User: The target is a Knr4/Smi1-like domain-containing protein from Bacilli. How does this 73-residue minibinder sit on it?

Target: MNNITWINVSEKKVTDEQIEQLEEYFGIKFPNDFIECVKKYDGGYPTPDTFNIPNQDEDSLNNLLTLDSERKISMLQTYNSIKDRLVDKVYPFARDPFGNLLCFDYRNNPQSPTVVFWDHEEEEMEESIYPVCSSFAELLDSLYEFEDEDE

Starting design: EKKTASNKTKSDFKSEEEIKAIVARQWDAFISPFNEGLKDIIEYGSEEDAEKYIASFPKHYKLFKFKKLKLLE

Modelled complex:
Amino acid sequence: MNNITWINVSEKKVTDEQIEQLEEYFGIKFPNDFIECVKKYDGGYPTPDTFNIPNQDEDSLNNLLTLDSERKISMLQTYNSIKDRLVDKVYPFARDPFGNLLCFDYRNNPQSPTVVFWDHEEEEMEESIYPVCSSFAELLDSLYEFEDEDE
Amino acid sequence: EKKTASNKTKSDFKSEEEIKAIVARQWDAFISPFNEGLKDIIEYGSEEDAEKYIASFPKHYKLFKFKKLKLLE
Repeated sequence: MNNITWINVSEKKVTDEQIEQLEEYFGIKFPNDFIECVKKYDGGYPTPDTFNIPNQDEDSLNNLLTLDSERKISMLQTYNSIKDRLVDKVYPFARDPFGNLLCFDYRNNPQSPTVVFWDHEEEEMEESIYPVCSSFAELLDSLYEFEDEDE
Repeated sequence: EKKTASNKTKSDFKSEEEIKAIVARQWDAFISPFNEGLKDIIEYGSEEDAEKYIASFPKHYKLFKFKKLKLLE
């Protein structure tokens, strides 16, 4: 969260009740660093936004999926649109600009999820998931400004 | 960095029609989230936020070009 500017942040704050309803729906607990962020910046678009996917290319964190399930770019509507293509215990919390998702992965530790990347073009479920980093806070700390040195 | 080798084998034999379909689908997967974000910001955000979001497009287009069009090599 250092040096991040967020735009399109909802004037309505995420409530504990909205968080608890989604936690009950998914059967999970969101990590505290994510909860702290969405209470301030739900649905926000960060700057800087670029990060590395280990052993892959750079990507961009486009926006957090809002916890307001009535909105089109929400966590719940996004999950329900792709859940048949997603391995169990993996849940989206953000999207990139290219149709892919950043997800919490609870498969190895149900109390401390890691961050993974979901590739919308990969038809094999197990092949669609790429590790990114160990926590939501680590993801945000890794964001940097894309610099195009080819020009 | 050497993913081109496995994808290159498939790409080396793609027809022009298959290549056009891949490019069109990847363009749509790129442009649709941008349009959804802009609509969302226009509806719920501010004009200043919309301008900042639009200003991000050249960077995201360069990323798209490097990431997605490499599949055609």

Reply: All structures and binding effects described here are predicted, not measured. The binder lays two helices across the target. Its Phe30, Pro33, Leu63 and Phe64 gather around target Pro97 and Phe98, a hydrophobic patch on a loop. Binder Arg25, Glu36 and Asp40 form salt bridges with target Glu121, Arg95 and Arg71, respectively.

User: What would you expect if A29Y were applied to the binder?

Reply: Expect weaker binding, likely. Ala29, in helix 1, only grazes target Pro97, Phe98, Gly99 and His120. With tyrosine the binder cannot be placed reliably, perhaps because the ring lacks room.

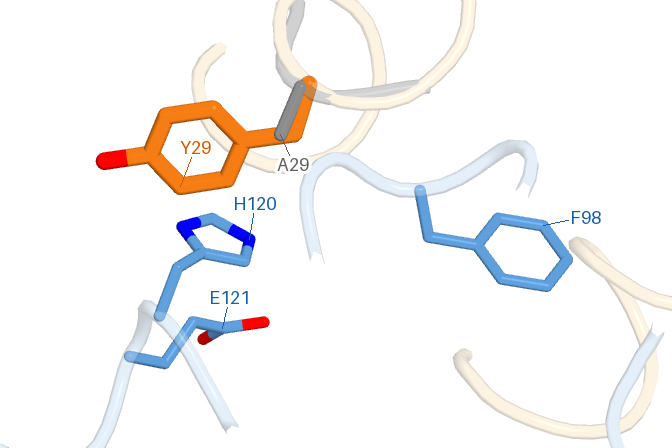
A29Y, with the old side chain gray, the new one orange, and target Phe98, His120 and Glu121 blue. Dashes in these pictures mark polar contacts in a single prediction; the text goes by what most predictions agree on, which may be fewer bonds.

User: Is the E36I variant predicted to improve on the starting design?

Reply: No, a step backward. Glu36 in helix 1 pairs with target Arg95, which uncharged isoleucine cannot do. That loss may be the cause, though the variant's modelled placement is uncertain.

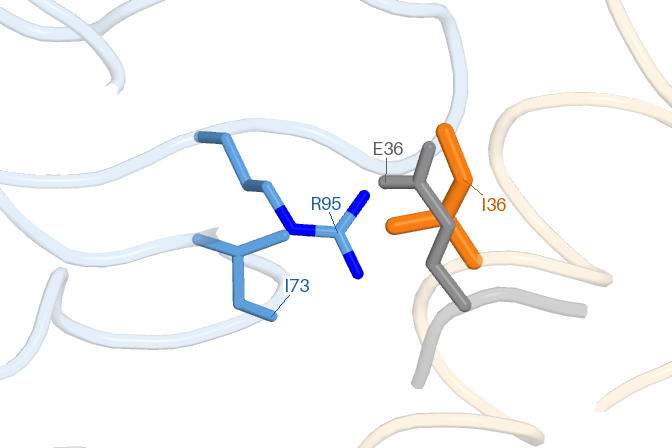
E36I with target Ile73 and Arg95.

User: Is the binder improved by F64W?

Reply: It appears not; predicted binding hardly changes. Either ring at this helix 2 position rests against target Phe98, so the extra size seems to add little.

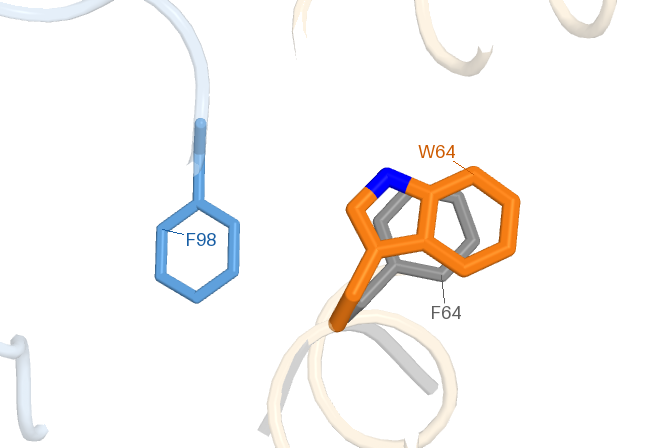
F64W with target Phe98.

User: What would you expect from K68F?

Reply: Expect stronger binding, probably, making this the current lead. Neither residue at this helix 2 position holds a steady target contact here. Elsewhere, binder Arg25 settles against target Glu121, and binder Ala29 gains a backbone hydrogen bond with target Gly99, so the benefit may be indirect.

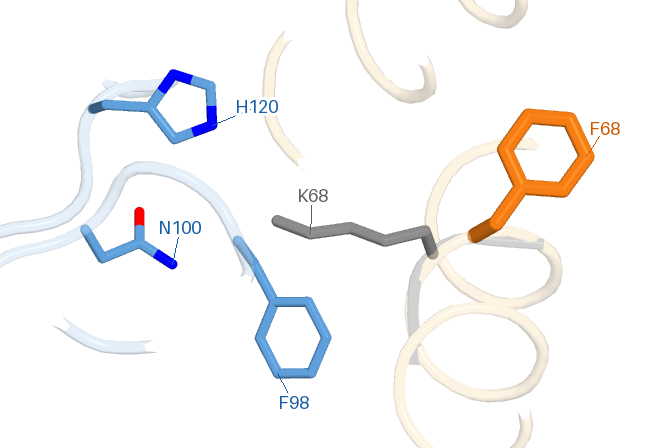
K68F with target Phe98, Asn100 and His120.

User: Is E36P predicted to improve on the current lead?

Reply: No, a large step backward. The salt bridge to target Arg95 is no longer possible, and no dependable binding arrangement emerges. Like isoleucine, proline removes the charge, and it probably also distorts helix 1.

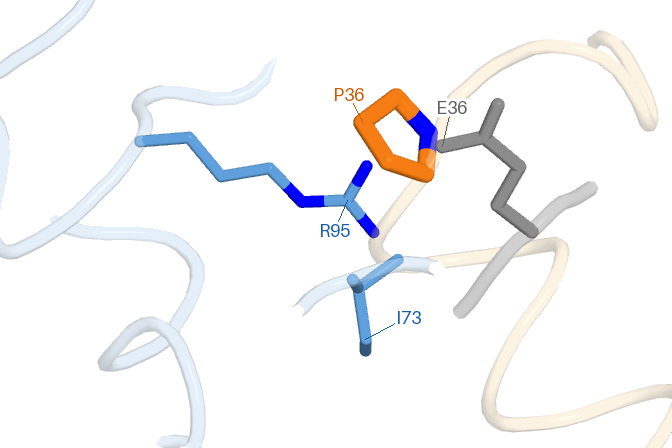
E36P laid onto the earlier design's pose, with target Ile73 and Arg95.

User: Is the binder improved by F66K?

Reply: It appears not; modelled binding stays about level. Phe66 in helix 2 has no consistent partner, whereas lysine forms a salt bridge with target Glu58. That pairing may only just repay the cost of shedding water.

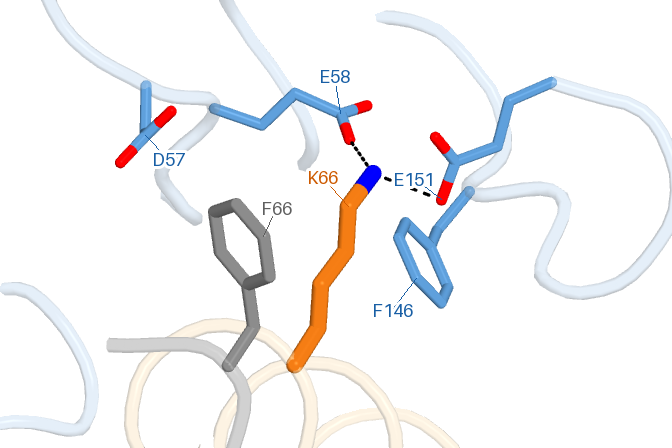
F66K with target Asp57, Glu58, Phe146 and Glu151.

User: What would you expect from H60S?

Reply: Expect weaker binding, likely. His60 in helix 2 hydrogen-bonds to target Asp49 and Ser60 and leans on target Pro97. Serine seems too short for this, merely brushing target Pro97 and Phe98. Binder Lys67 also loses its hydrogen bond to the backbone of target Glu58.

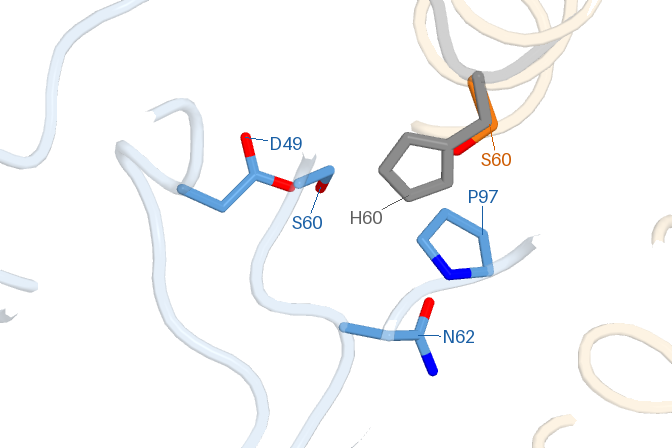
H60S with target Asp49, Ser60, Asn62 and Pro97.

User: Is the K62Y variant predicted to be an improvement?

Reply: No, a step backward. Lys62 in helix 2 forms a salt bridge with target Asp148; tyrosine lies against target Phe146 and Asp148 without that charge pairing. Binder Pro33 also loses contact with target Pro97, and binder His60 its bond to target Ser60, so the cost may be spread out.

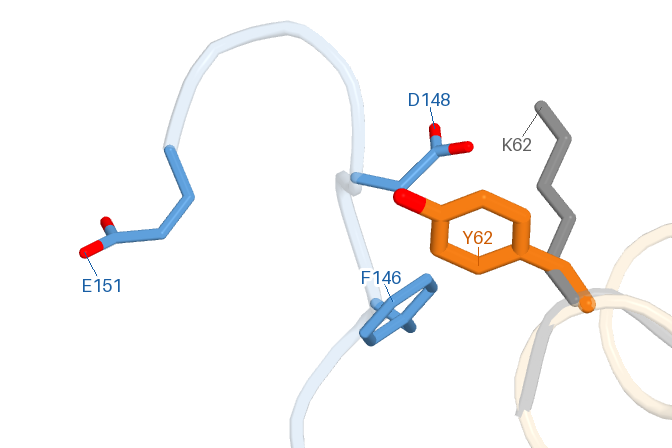
K62Y with target Phe146, Asp148 and Glu151.

User: Is the binder improved by P33T?

Reply: It appears so, by a large predicted margin, and the substitution joins K68F in the current lead. Pro33 touches target Pro97 and makes a backbone hydrogen bond to target Arg95; threonine nestles against both. Binder Gln26 gains a hydrogen bond to target His120, and binder Phe30 and Leu63 reach target Pro97 and Ser60, respectively, though binder Ala29 loses its backbone bond. Removing a proline may let helix 1 seat better.

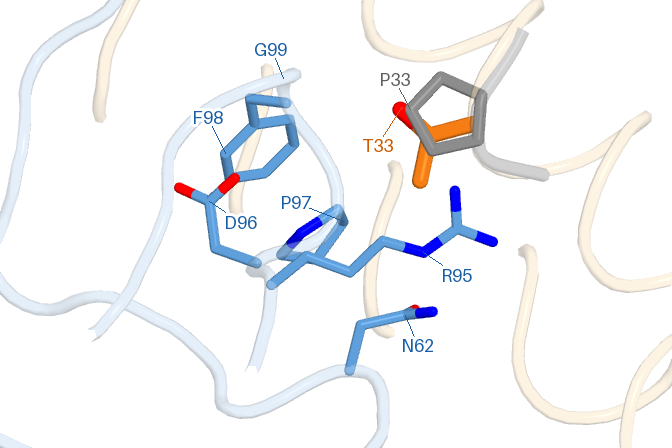
P33T with target Arg95, Asp96, Pro97 and Phe98.

User: What would you expect from K67H?

Reply: Expect weaker binding, likely. Both residues bond from helix 2 to the backbone of target Glu58, but histidine rests on target Asp57 instead of Phe98. Binder Leu63 also loses touch with target Asp59 and Ser60. Lysine's long, flexible chain may fit better beside the hydrophobic patch.

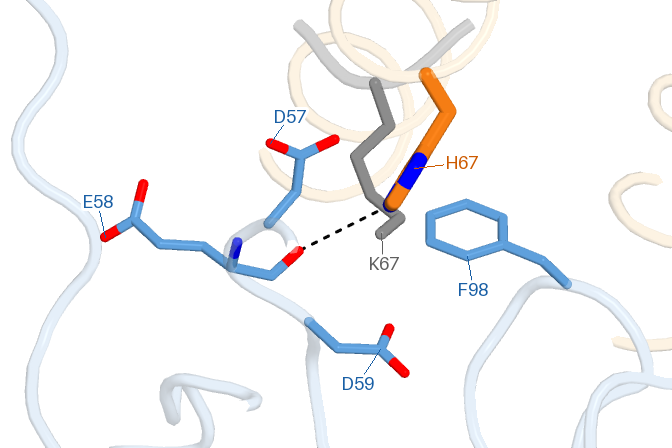
K67H with target Asp57, Glu58, Asp59 and Phe98.

User: Is L63R predicted to improve on the current lead?

Reply: No, roughly equal. Arginine in helix 2 keeps leucine's contacts with target Ser60, Phe98 and Phe146, adding a salt bridge to target Asp49 and a hydrogen bond to target Thr50. However, binder His60 loses its bonds to target Asp49 and Ser60, so gains and losses may cancel.

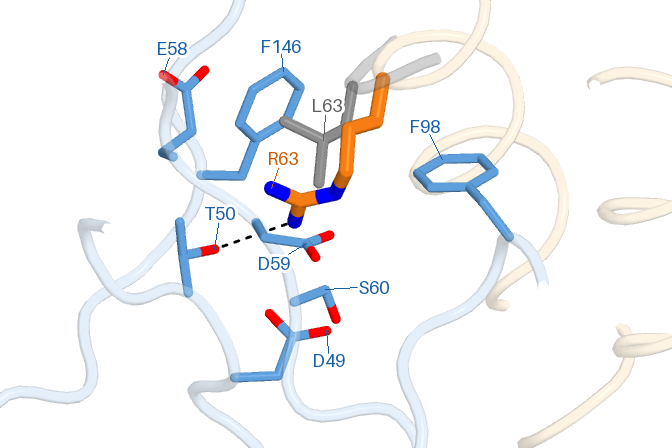
L63R with target Asp49, Thr50, Ser60, Phe98 and Phe146.

User: Is the binder improved by K59Y?

Reply: It appears not; computed binding is much the same. In the current lead, Lys59 of helix 2 only skims target Asp49. Tyrosine hydrogen-bonds to target Asp49, Thr50 and the Phe146 backbone. Possibly offsetting this, binder Lys62 and Phe66 lose contact with target Phe146 and Asp57, respectively.

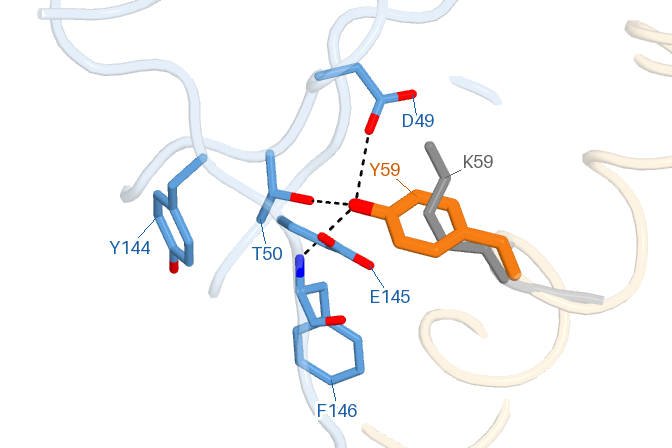
K59Y with target Asp49, Thr50 and Phe146.

User: What would you expect from I22F?

Reply: Expect stronger binding, probably, so the current lead takes on this substitution. Ile22 in helix 1 has no lasting target contact, while phenylalanine reaches target Glu121. Binder Lys2 also gains hydrogen bonds with target Gln56 and Glu127, although binder Lys62 and Leu63 shed some contacts. The ring may help settle the binder's N-terminal loop.

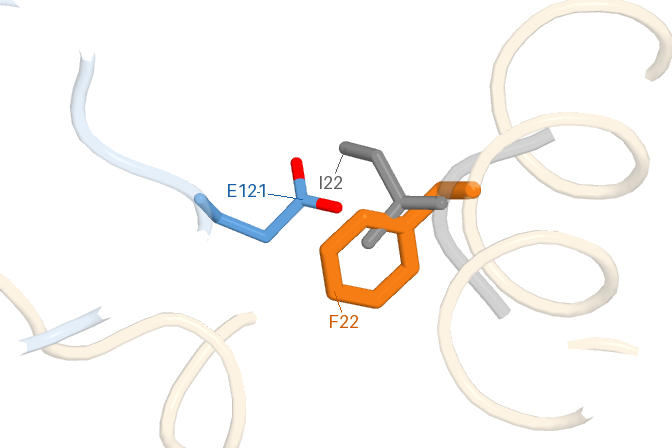
I22F with target Glu121.

User: Is the Q26Y variant predicted to be an improvement?

Reply: No, a step backward. Gln26 in helix 1 hydrogen-bonds to target His120 and Glu121. Tyrosine presses against both, and target Phe98, without those bonds, while binder Asp40 and Ile41 lose hold of target Asn8. Bulk seems a poor replacement for the amide.

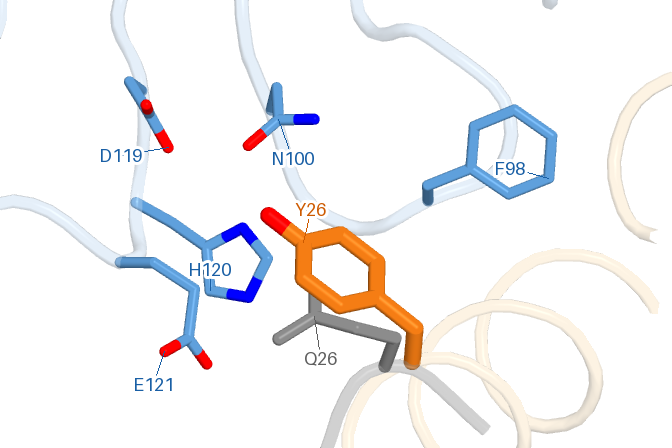
Q26Y with target Phe98, His120 and Glu121.

User: Is the binder improved by K2N?

Reply: It appears not; predicted binding is about the same. In the binder's loop, asparagine keeps lysine's hydrogen bonds with target Gln56 and Glu127 and trades one to target Ile129 for one to Tyr130, apparently an even exchange.

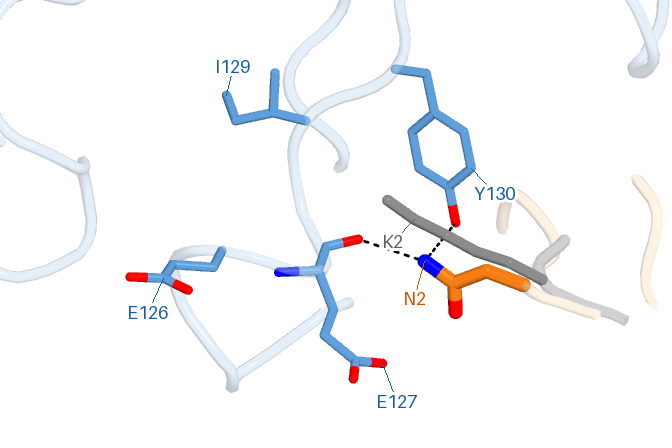
K2N with target Glu127, Ile129 and Tyr130.

User: What would you expect from K62D?

Reply: Expect roughly unchanged binding. In the current lead, Lys62 touches target Asp148 without a salt bridge. Aspartate gives up that contact, and binder Leu63 parts from target Phe146. A positive charge thus seems dispensable here, and tyrosine's earlier penalty may reflect its bulk or the different lead.

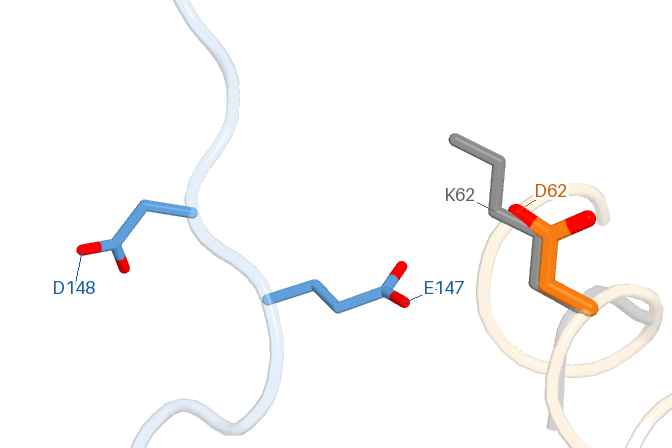
K62D with target Glu147 and Asp148.

User: Which design ranks best overall?

Reply: The variant combining I22F, P33T and K68F. It is predicted to bind far better than the start, with a confidently modelled interface.

Its sequence: EKKTASNKTKSDFKSEEEIKAFVARQWDAFISTFNEGLKDIIEYGSEEDAEKYIASFPKHYKLFKFKFLKLLE

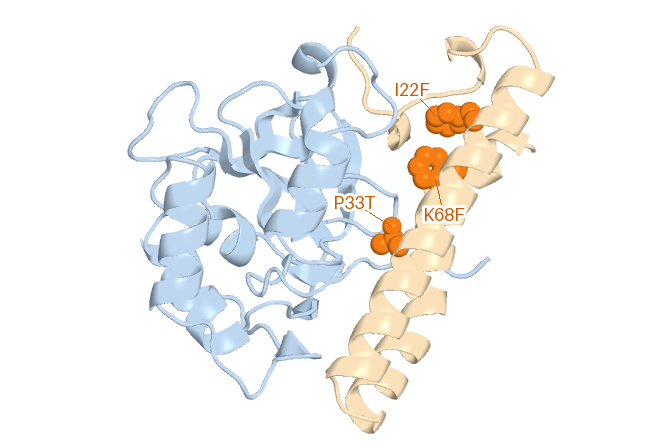
The whole final complex, with the target pale blue, the binder pale orange, and the I22F, P33T and K68F side chains as orange spheres.

User: What does this target want from a binder?

Reply: The predictions favor hydrophobic cover for target Phe98, supplied by binder Phe30, Leu63, Phe64, the long chain of Lys67 and, in the final complex, Phe68. They also prefer threonine to proline at binder position 33, beside target Arg95 and Pro97, and phenylalanine at position 22, against target Glu121.

Around that core, they favor polar side chains that reach their partners: binder Gln26 to target His120 and Glu121, binder Glu36 to target Arg95, and binder His60 to target Asp49 and Ser60.

On the binder, they argue against tyrosine at 26, 29 or 62, serine at 60, histidine at 67, and isoleucine or especially proline at 36. New polar contacts from positions 59, 63 or 66 leave predicted binding about level, so an added bond is best weighed against what shifts elsewhere.